Target, a nucleotidyltransferase from Acetobacteraceae: MRGAFRFQDYLIHMRDAQADAVSFIGTMSREEFLQDRRTQQAVVMSLIIIGEAASKIINAWPEIKHTYPDIPWGAMRGMRNRIAHGYFAVDYGMVWDTVRDALPALGQQLDLLLKEIQRP

Starting design, a 69-residue minibinder: MSVREEIRRLLESGNYDELIEALREAAEKHGSPDARVFFKFLVFPIRPGGDDPEEIRENVEDFLRFLEQ

Structure prediction before any mutation:
């Protein structure tokens, strides 16, 4: 049992963080988000979780990049690394664009992958 | 020069602003929603303060591989 479902756990963590980020923004406008420090920090934490989960998945299952190439595993890890190393220079316009333009499709990709690995 | 050769040249030279534009054009030419999503995540670590050139190269190569399928 130990380790048998680590891949699935990381996917679930990633999916939950993806949904959280979308929910935290909710119906905010871009201008409201750029002025709302609490929401900015909550969303950034969600992006860090997404990237950390991607890093764990790549490390534990290196073939994932070739098996599921549509999901940008390495780029999500890179996003987390950039936020962690450049904390003072986080571009919240880019954060907004990521949540609005990329996360919904990522959620769909993750739902399909979770469905495939959970098949009886 | 192919799009892939141009992107690799821009990686080698460290012309990151031009690299981002070339990547955006490649995603637009592909036209799929997945290419656009990939591009949005891809540029995040390249923006100012990007200090891991090998990670940038790896992620760009992943993107190019995705486009080829």
């Amino acid at each position: 049992m130990r380790g048998a479902f680590r891949f699935q756990d990381y996917l679930i963590h990633m999916r939950d963080a993806q949904a959280d980020a979308v929910s935290f923004i909710g119906t905010m406008s871009r201008e409201e988000f750029l002025q709302d420090r609490r929401t900015q920090q909550a969303v950034v934490m969600s992006l860090i979780i997404i990237g950390e989960a991607a890093s764990k998945i790549i490390n534990a299952w290196p073939e994932i990049k070739h098996t599921y190439p549509d999901i940008p595993w390495g780029a999500m890890r890179g996003m987390r690394n950039r936020i962690a190393h450049g904390y003072f220079a986080v571009d919240y316009g880019m954060v907004w664009d990521t949540v609005r333009d990329a996360l919904p499709a990522l959620g769909q990709q993750l739902d399909l992958l979770l469905k495939e690995i959970q098949r009886p | 020069m192919s799009v892939r050769e141009e992107i690799r040249r821009l990686l080698e030279s460290g012309n990151y602003d031009e690299l981002i534009e070339a990547l955006r054009e490649a995603a637009e030419k592909h036209g799929s929603p997945d290419a656009r999503v990939f591009f949005k995540f891809l540029v995040f670590p390249i923006r100012p303060g990007g200090d891991d050139p090998e990670e940038i190269r790896e992620n760009v190569e992943d993107f190019l591989r995705f486009l080829e399928q």

The site was a largely helical face of the target. It had a nonpolar stretch (P72, A75, M76, M79, I83, M94, V95, A102, L106) along with charged residues such as K65, D70, R77, R82 and D101. The binder met it with helices 3 and 4. All structures here were predicted, and the binding outcomes were computed from them rather than measured. Each mutant was built on the best design so far, the incumbent, and compared with it.

The first mutant was F44L, in helix 3, where the phenylalanine lay against target M79, R82, I83, M94 and V95. It was predicted to be the weaker binder. Leucine reached only M79 and M94, so it was probably too small to cover this broad, mostly nonpolar patch.

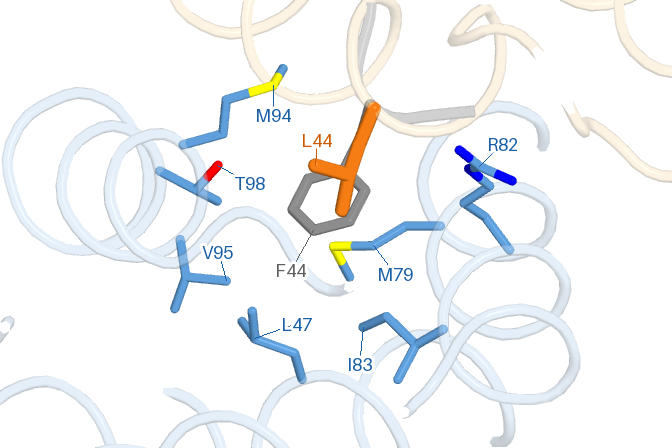
F44L near target M79, I83 and M94, with the old side chain gray, the new one orange and target residues blue. Dashes in these pictures mark polar contacts in a single prediction; the discussion ignores those that don't recur across predictions.

Next came F38Y, D62T, R65P and F66Y. F38 rested on target P72, D62 formed a salt bridge with target K65, R65 grazed target H66, and F66 lay against target D70. In the prediction, the set hurt binding. Y38 kept its contact, and Y66 hydrogen-bonded to target D70 and the P69 backbone, but T62 and P65 had no stable contacts. The lost salt bridge and a proline in helix 4 were both plausible causes.

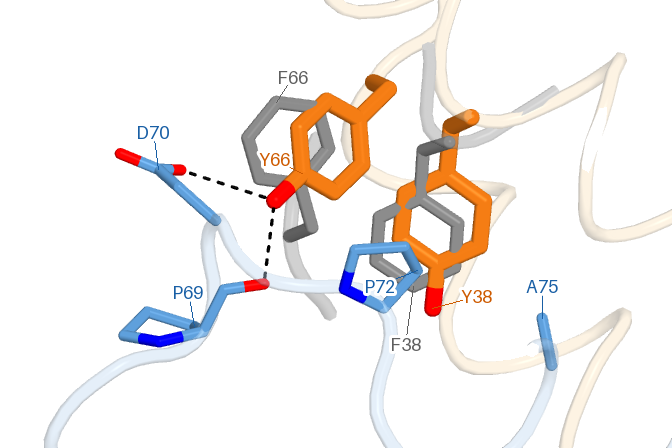
F38Y and F66Y beside target P69, D70 and P72.

F38W alone enlarged the helix 3 ring that rested on target P72. The computed result was a large gain, and this became the incumbent. Tryptophan kept P72, reached target A75 and hydrogen-bonded to the backbone of target P69. Its wider ring and indole NH, which phenylalanine lacks, likely explained the benefit in this background.

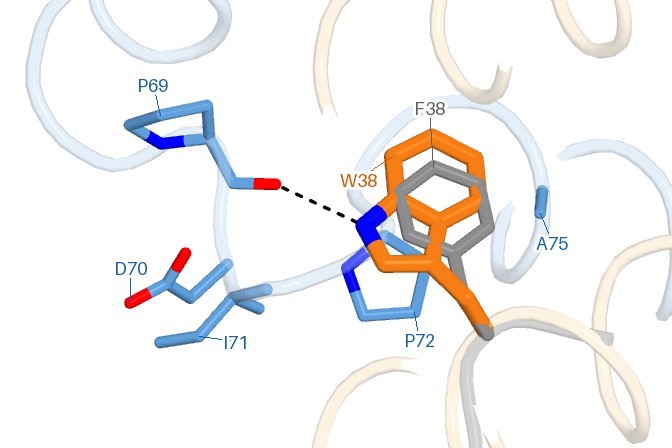
F38W with target P69, P72 and A75.

V37F, W38L, L42M and R65N followed. V37 sat against target P72, A102 and A105, W38 held the contacts just described, and L42 and R65 only brushed target A75 and H66, respectively. Affinity was estimated to be far lower, and no reliable binding pose emerged. Crowding at 37 or losing the ring at 38 could have been responsible, but neither was isolated.

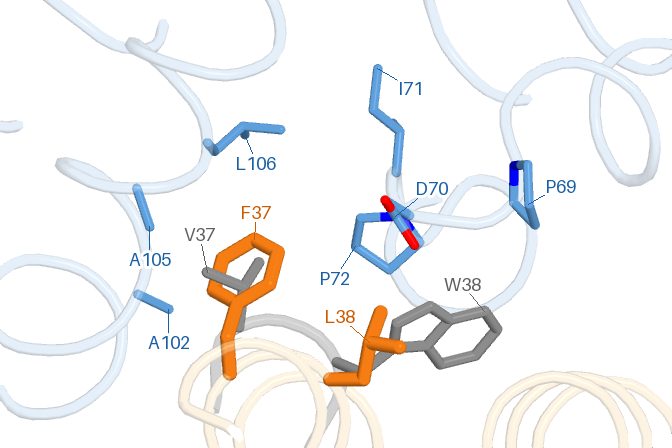
V37F and W38L near target P72, A102 and A105.

Another mutant combined W38V, K40R and E55S. Besides W38 on target P72, this changed K40, which touched target A102 and paired with D101, and E55 in helix 4, which paired with target R77 and hydrogen-bonded to N81. It was modelled as a much poorer binder, with no dependable placement on the target. As in the previous mutant, position 38 had lost its ring, though serine also gave up the charge at 55.

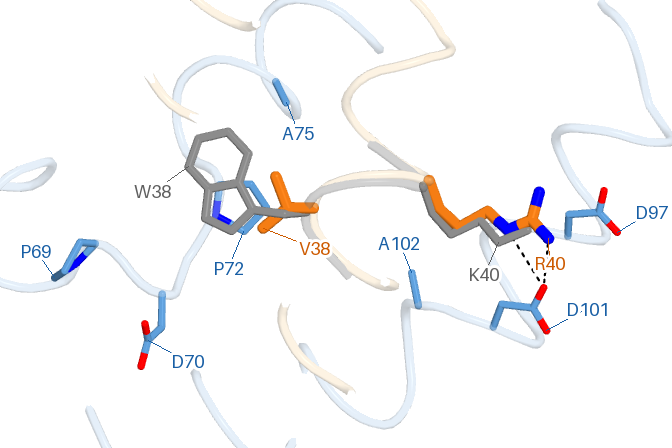
K40R and W38V with target P72, D101 and A102.

Then came K40V, L42M, P45V and N59I. K40 paired with target D101, L42 brushed A75, P45 lay on G78 and R82, and N59 hydrogen-bonded to the G74 backbone. Predicted affinity improved, and all four mutations were carried forward. V40 packed against target T98, D101 and A102. V45 covered target A75 and G78 and made a backbone hydrogen bond to R82, I59 covered G74 and A75, and M42 remained peripheral. Nonpolar packing over small target residues apparently outweighed the lost polar bonds, although the credit belonged to the set.

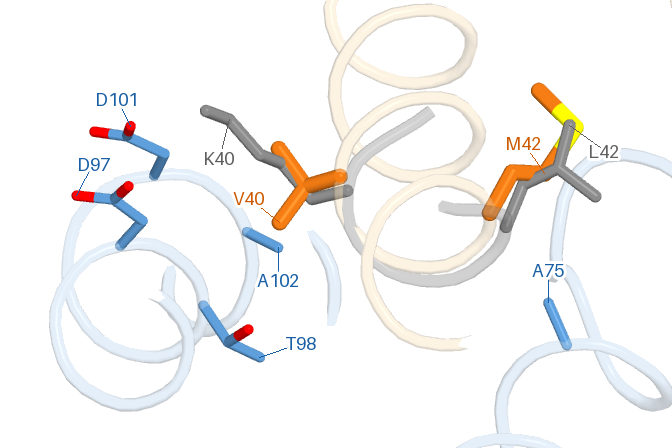
K40V and L42M near target A75, T98 and D101.

W38F restored the original residue where tryptophan now touched target I71 and P72 and bonded to the P69 backbone. The prediction was for about equally good binding, so the incumbent kept W38. Phenylalanine touched only P72, while binder E55 gained a salt bridge with target R82. Tryptophan's earlier advantage seemed to depend on the rest of the interface.

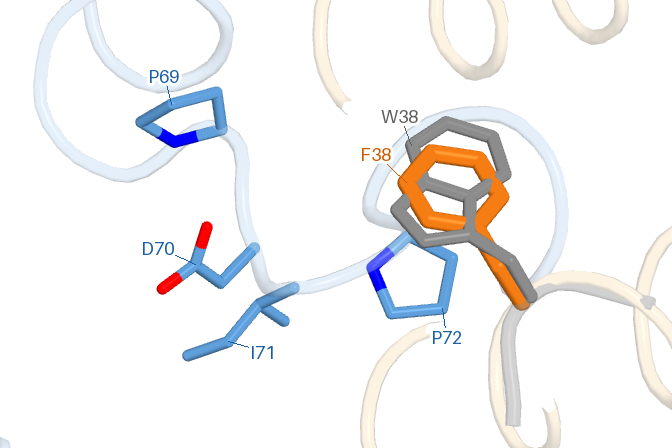
W38F beside target P69, I71 and P72.

P33L, R36L, F44Y and E55K were tried together. P33 skimmed target A105, R36 paired with D101, F44 covered the patch around M79, and E55 bonded to N81. This appeared very damaging to predicted binding, and no trustworthy pose was found. A hydroxyl in a nonpolar patch, a lost salt bridge and a lysine near the target's arginines were all possible culprits.

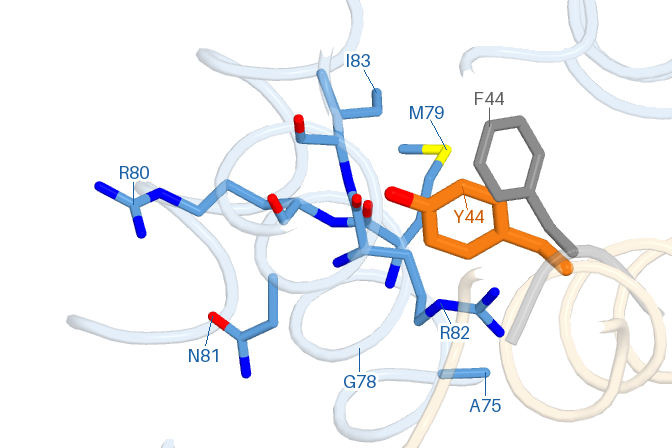
F44Y near target M79, R82 and I83, with the mutant overlaid on the earlier design's pose.

R57K changed a helix 4 residue with no lasting target contact. The computed verdict was essentially no change, and it was not kept. Lysine also stayed clear of the target, as might be expected for a swap that preserved charge away from the interface.

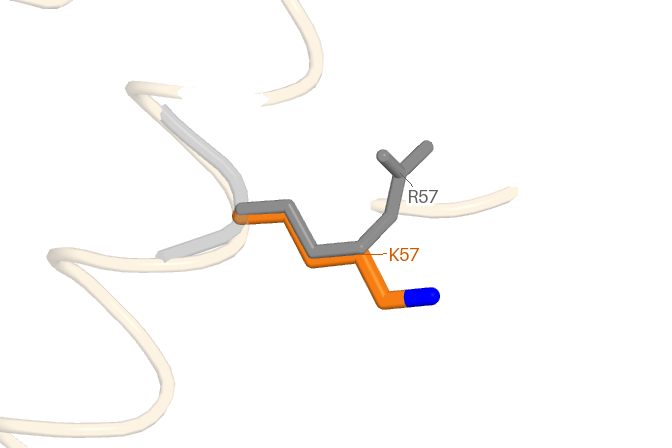
R57K, with no target residue close enough to be drawn.

The next mutations were F41N, F44M, E55H and F66D. F41, in helix 3, nestled among target P72, A75, M76, M79, T98, A102 and L106. F44 covered the neighbouring patch, E55 bonded to target N81, and F66 lay on target D70. Estimated affinity fell far below the incumbent's, with no credible pose. Stripping both central rings probably removed the nonpolar core, and D66 may have repelled target D70.

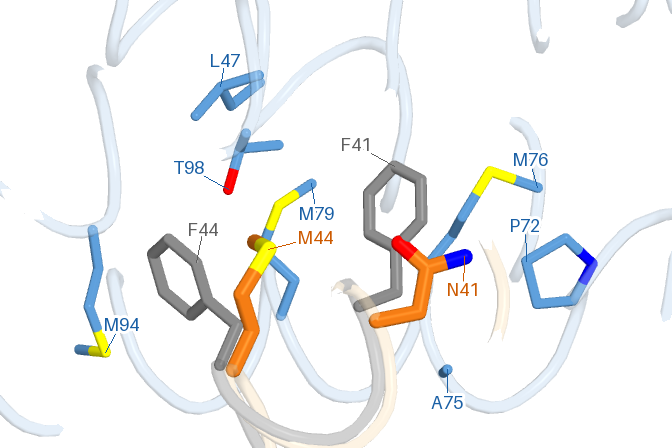
F41N and F44M near target M76, M79 and M94, with the mutant overlaid on the earlier design's pose.

F66L replaced only the helix 4 ring lying on target D70. It made a poorer binder in the model. Leucine still touched D70, while binder R36 lost its salt bridge to target D101. A flat ring may suit this edge better, but the contacts did not clearly explain the result.

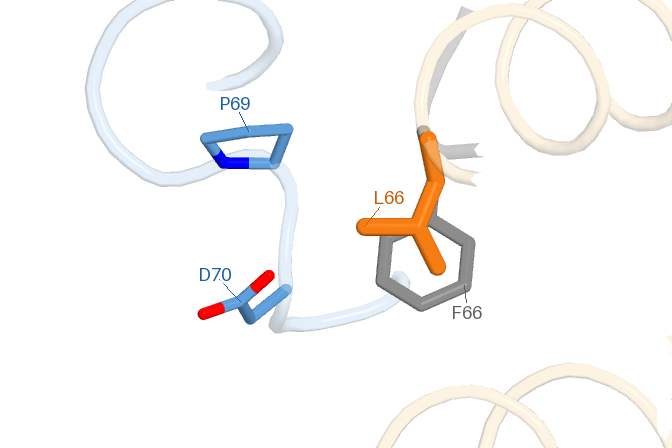
F66L beside target P69 and D70.

F44Q, V45G and G50A came next. F44 covered target M79, I83, M94 and V95, V45 covered A75 and G78, and G50, in a binder loop, grazed target R82. Computed affinity worsened sharply. Q44 hydrogen-bonded to target T98 and the M94 backbone but no longer reached I83 or V95. G45 kept only its backbone bond to target R82, and A50 remained marginal. The new hydrogen bonds were likely a poor trade for nonpolar packing, and glycine may also have loosened the helix.

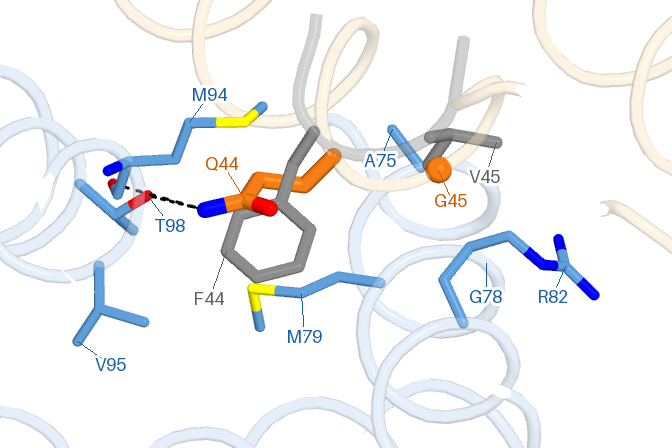
F44Q and V45G with target A75, M79, M94 and T98.

Another mutant carried D34A, W38F and P48A, all in helix 3. D34 hydrogen-bonded to target Q109 but sat against the like-charged D70. W38 touched target P69, I71 and P72, and P48 grazed target R82. This was predicted to be the stronger binder and became the incumbent. A34 made only glancing contacts, F38 kept target P72, and A48 packed against target R82, which also gained a backbone hydrogen bond from binder G49 and a salt bridge from binder E55. Since W38F alone had been neutral, relief of charge repulsion or a better fit around R82 seemed the likelier explanation.

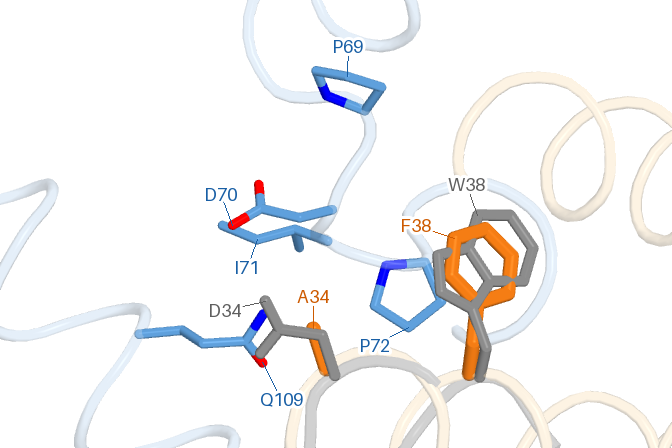
W38F and D34A near target D70, P72 and Q109.

V37T, F39Y and R57K followed. V37 touched target P72, A102 and A105, while F39 and R57 had no persistent target contact. The set seemed not to matter for predicted binding and was not adopted. T37 lost A105 but hydrogen-bonded to the backbone of target A102. Y39 and K57 stayed off the interface.

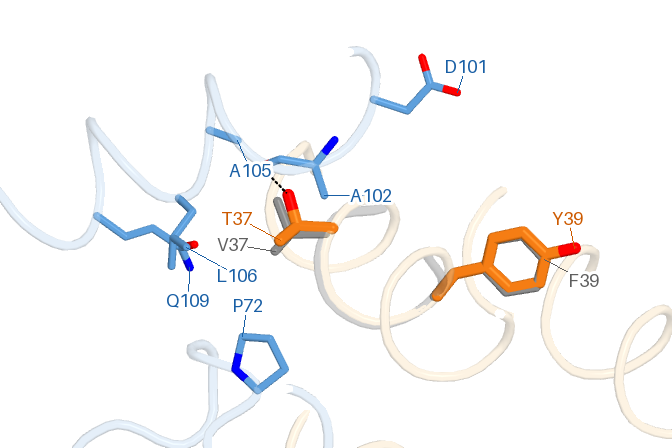
V37T and F39Y with target P72, A102 and A105.

V37T was then tried alone, replacing the same valine against target P72, A102 and A105. The computed outcome was again about even, so valine stayed. Threonine, similar in shape, made the same exchange as before, and binder F41 again lost target A75. The hydrogen bond may simply have offset the lost packing.

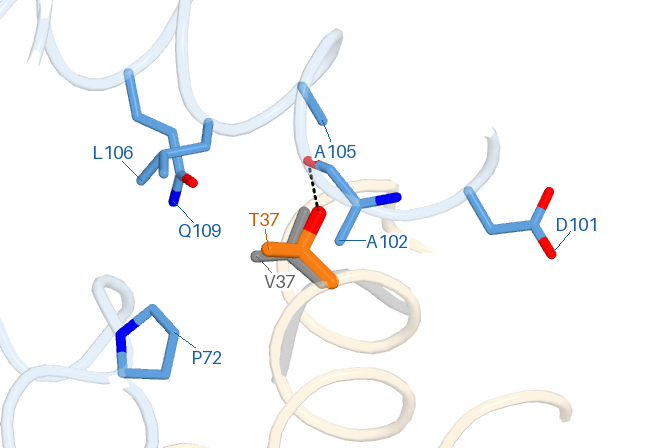
V37T near target P72, A102 and A105.

F44D, G49W, I59Y and Q69F were also combined. F44 covered the patch around target M79, the loop residue G49 bonded through its backbone to target R82, I59 lay on target G74 and A75, and the terminal Q69 touched target P69. Affinity was estimated to be much lower, and the complex could not be modelled with confidence. Burying a charge at 44 would be costly, and the bulkier residues at 49 and 59 may not have fitted.

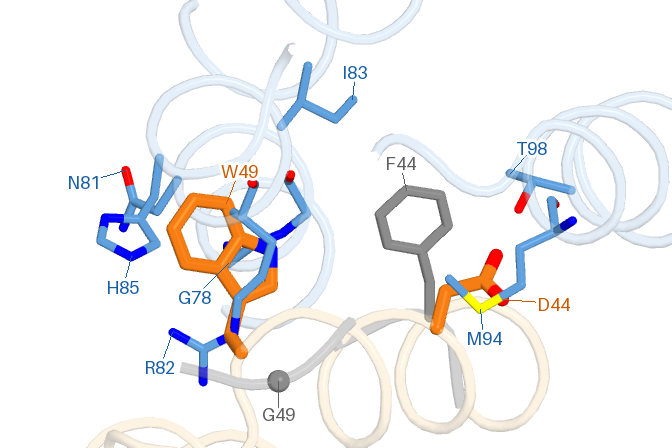
F44D and G49W near target M79, R82 and I83, with the mutant overlaid on the earlier design's pose.

The best design overall carried D34A, K40V, L42M, P45V, P48A and N59I, with position 38 back at phenylalanine. It was predicted to bind far better than the start, with a confidently modelled interface.

Final design: MSVREEIRRLLESGNYDELIEALREAAEKHGSPAARVFFVFMVFVIRAGGDDPEEIREIVEDFLRFLEQ

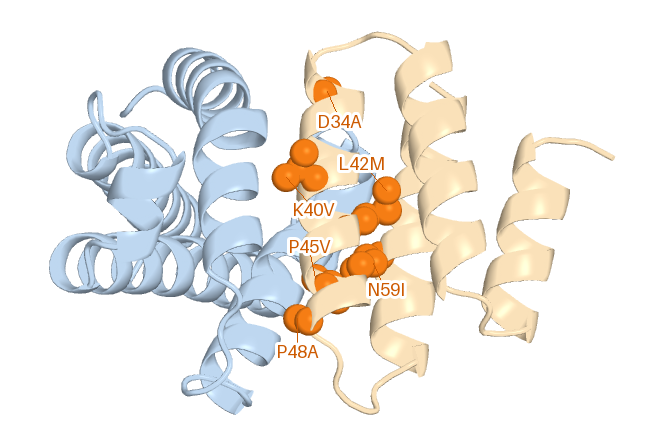
The whole final complex, with the target pale blue, the binder pale orange and side chains that differ from the start as orange spheres.

For this target, the predictions favored a nonpolar helix 3 built around F41, amid target P72, M76, M79 and L106, and F44, over target M79, I83, M94 and V95. Every mutant that replaced F44 fared worse, though only leucine was tested alone. Position 38 favored a ring on target P72, with phenylalanine about as good as tryptophan once the surroundings had changed. Position 37 accepted valine or threonine, and 66 preferred phenylalanine to leucine. Branched nonpolar residues at 40, 45 and 59 helped as part of one set, and alanines at 34 and 48 as part of another.

Around that core, the best model kept salt bridges from binder R36 to target D101, E55 to target R82, E58 to target K65 and R77, and D62 to target K65, although none was tested in isolation. Mostly on the evidence of combined mutations, the predictions argued against polar or charged residues at 41 and 44, acids facing target D70, glycine at 45, proline in helix 4, and extra bulk at 37, 49 or 59.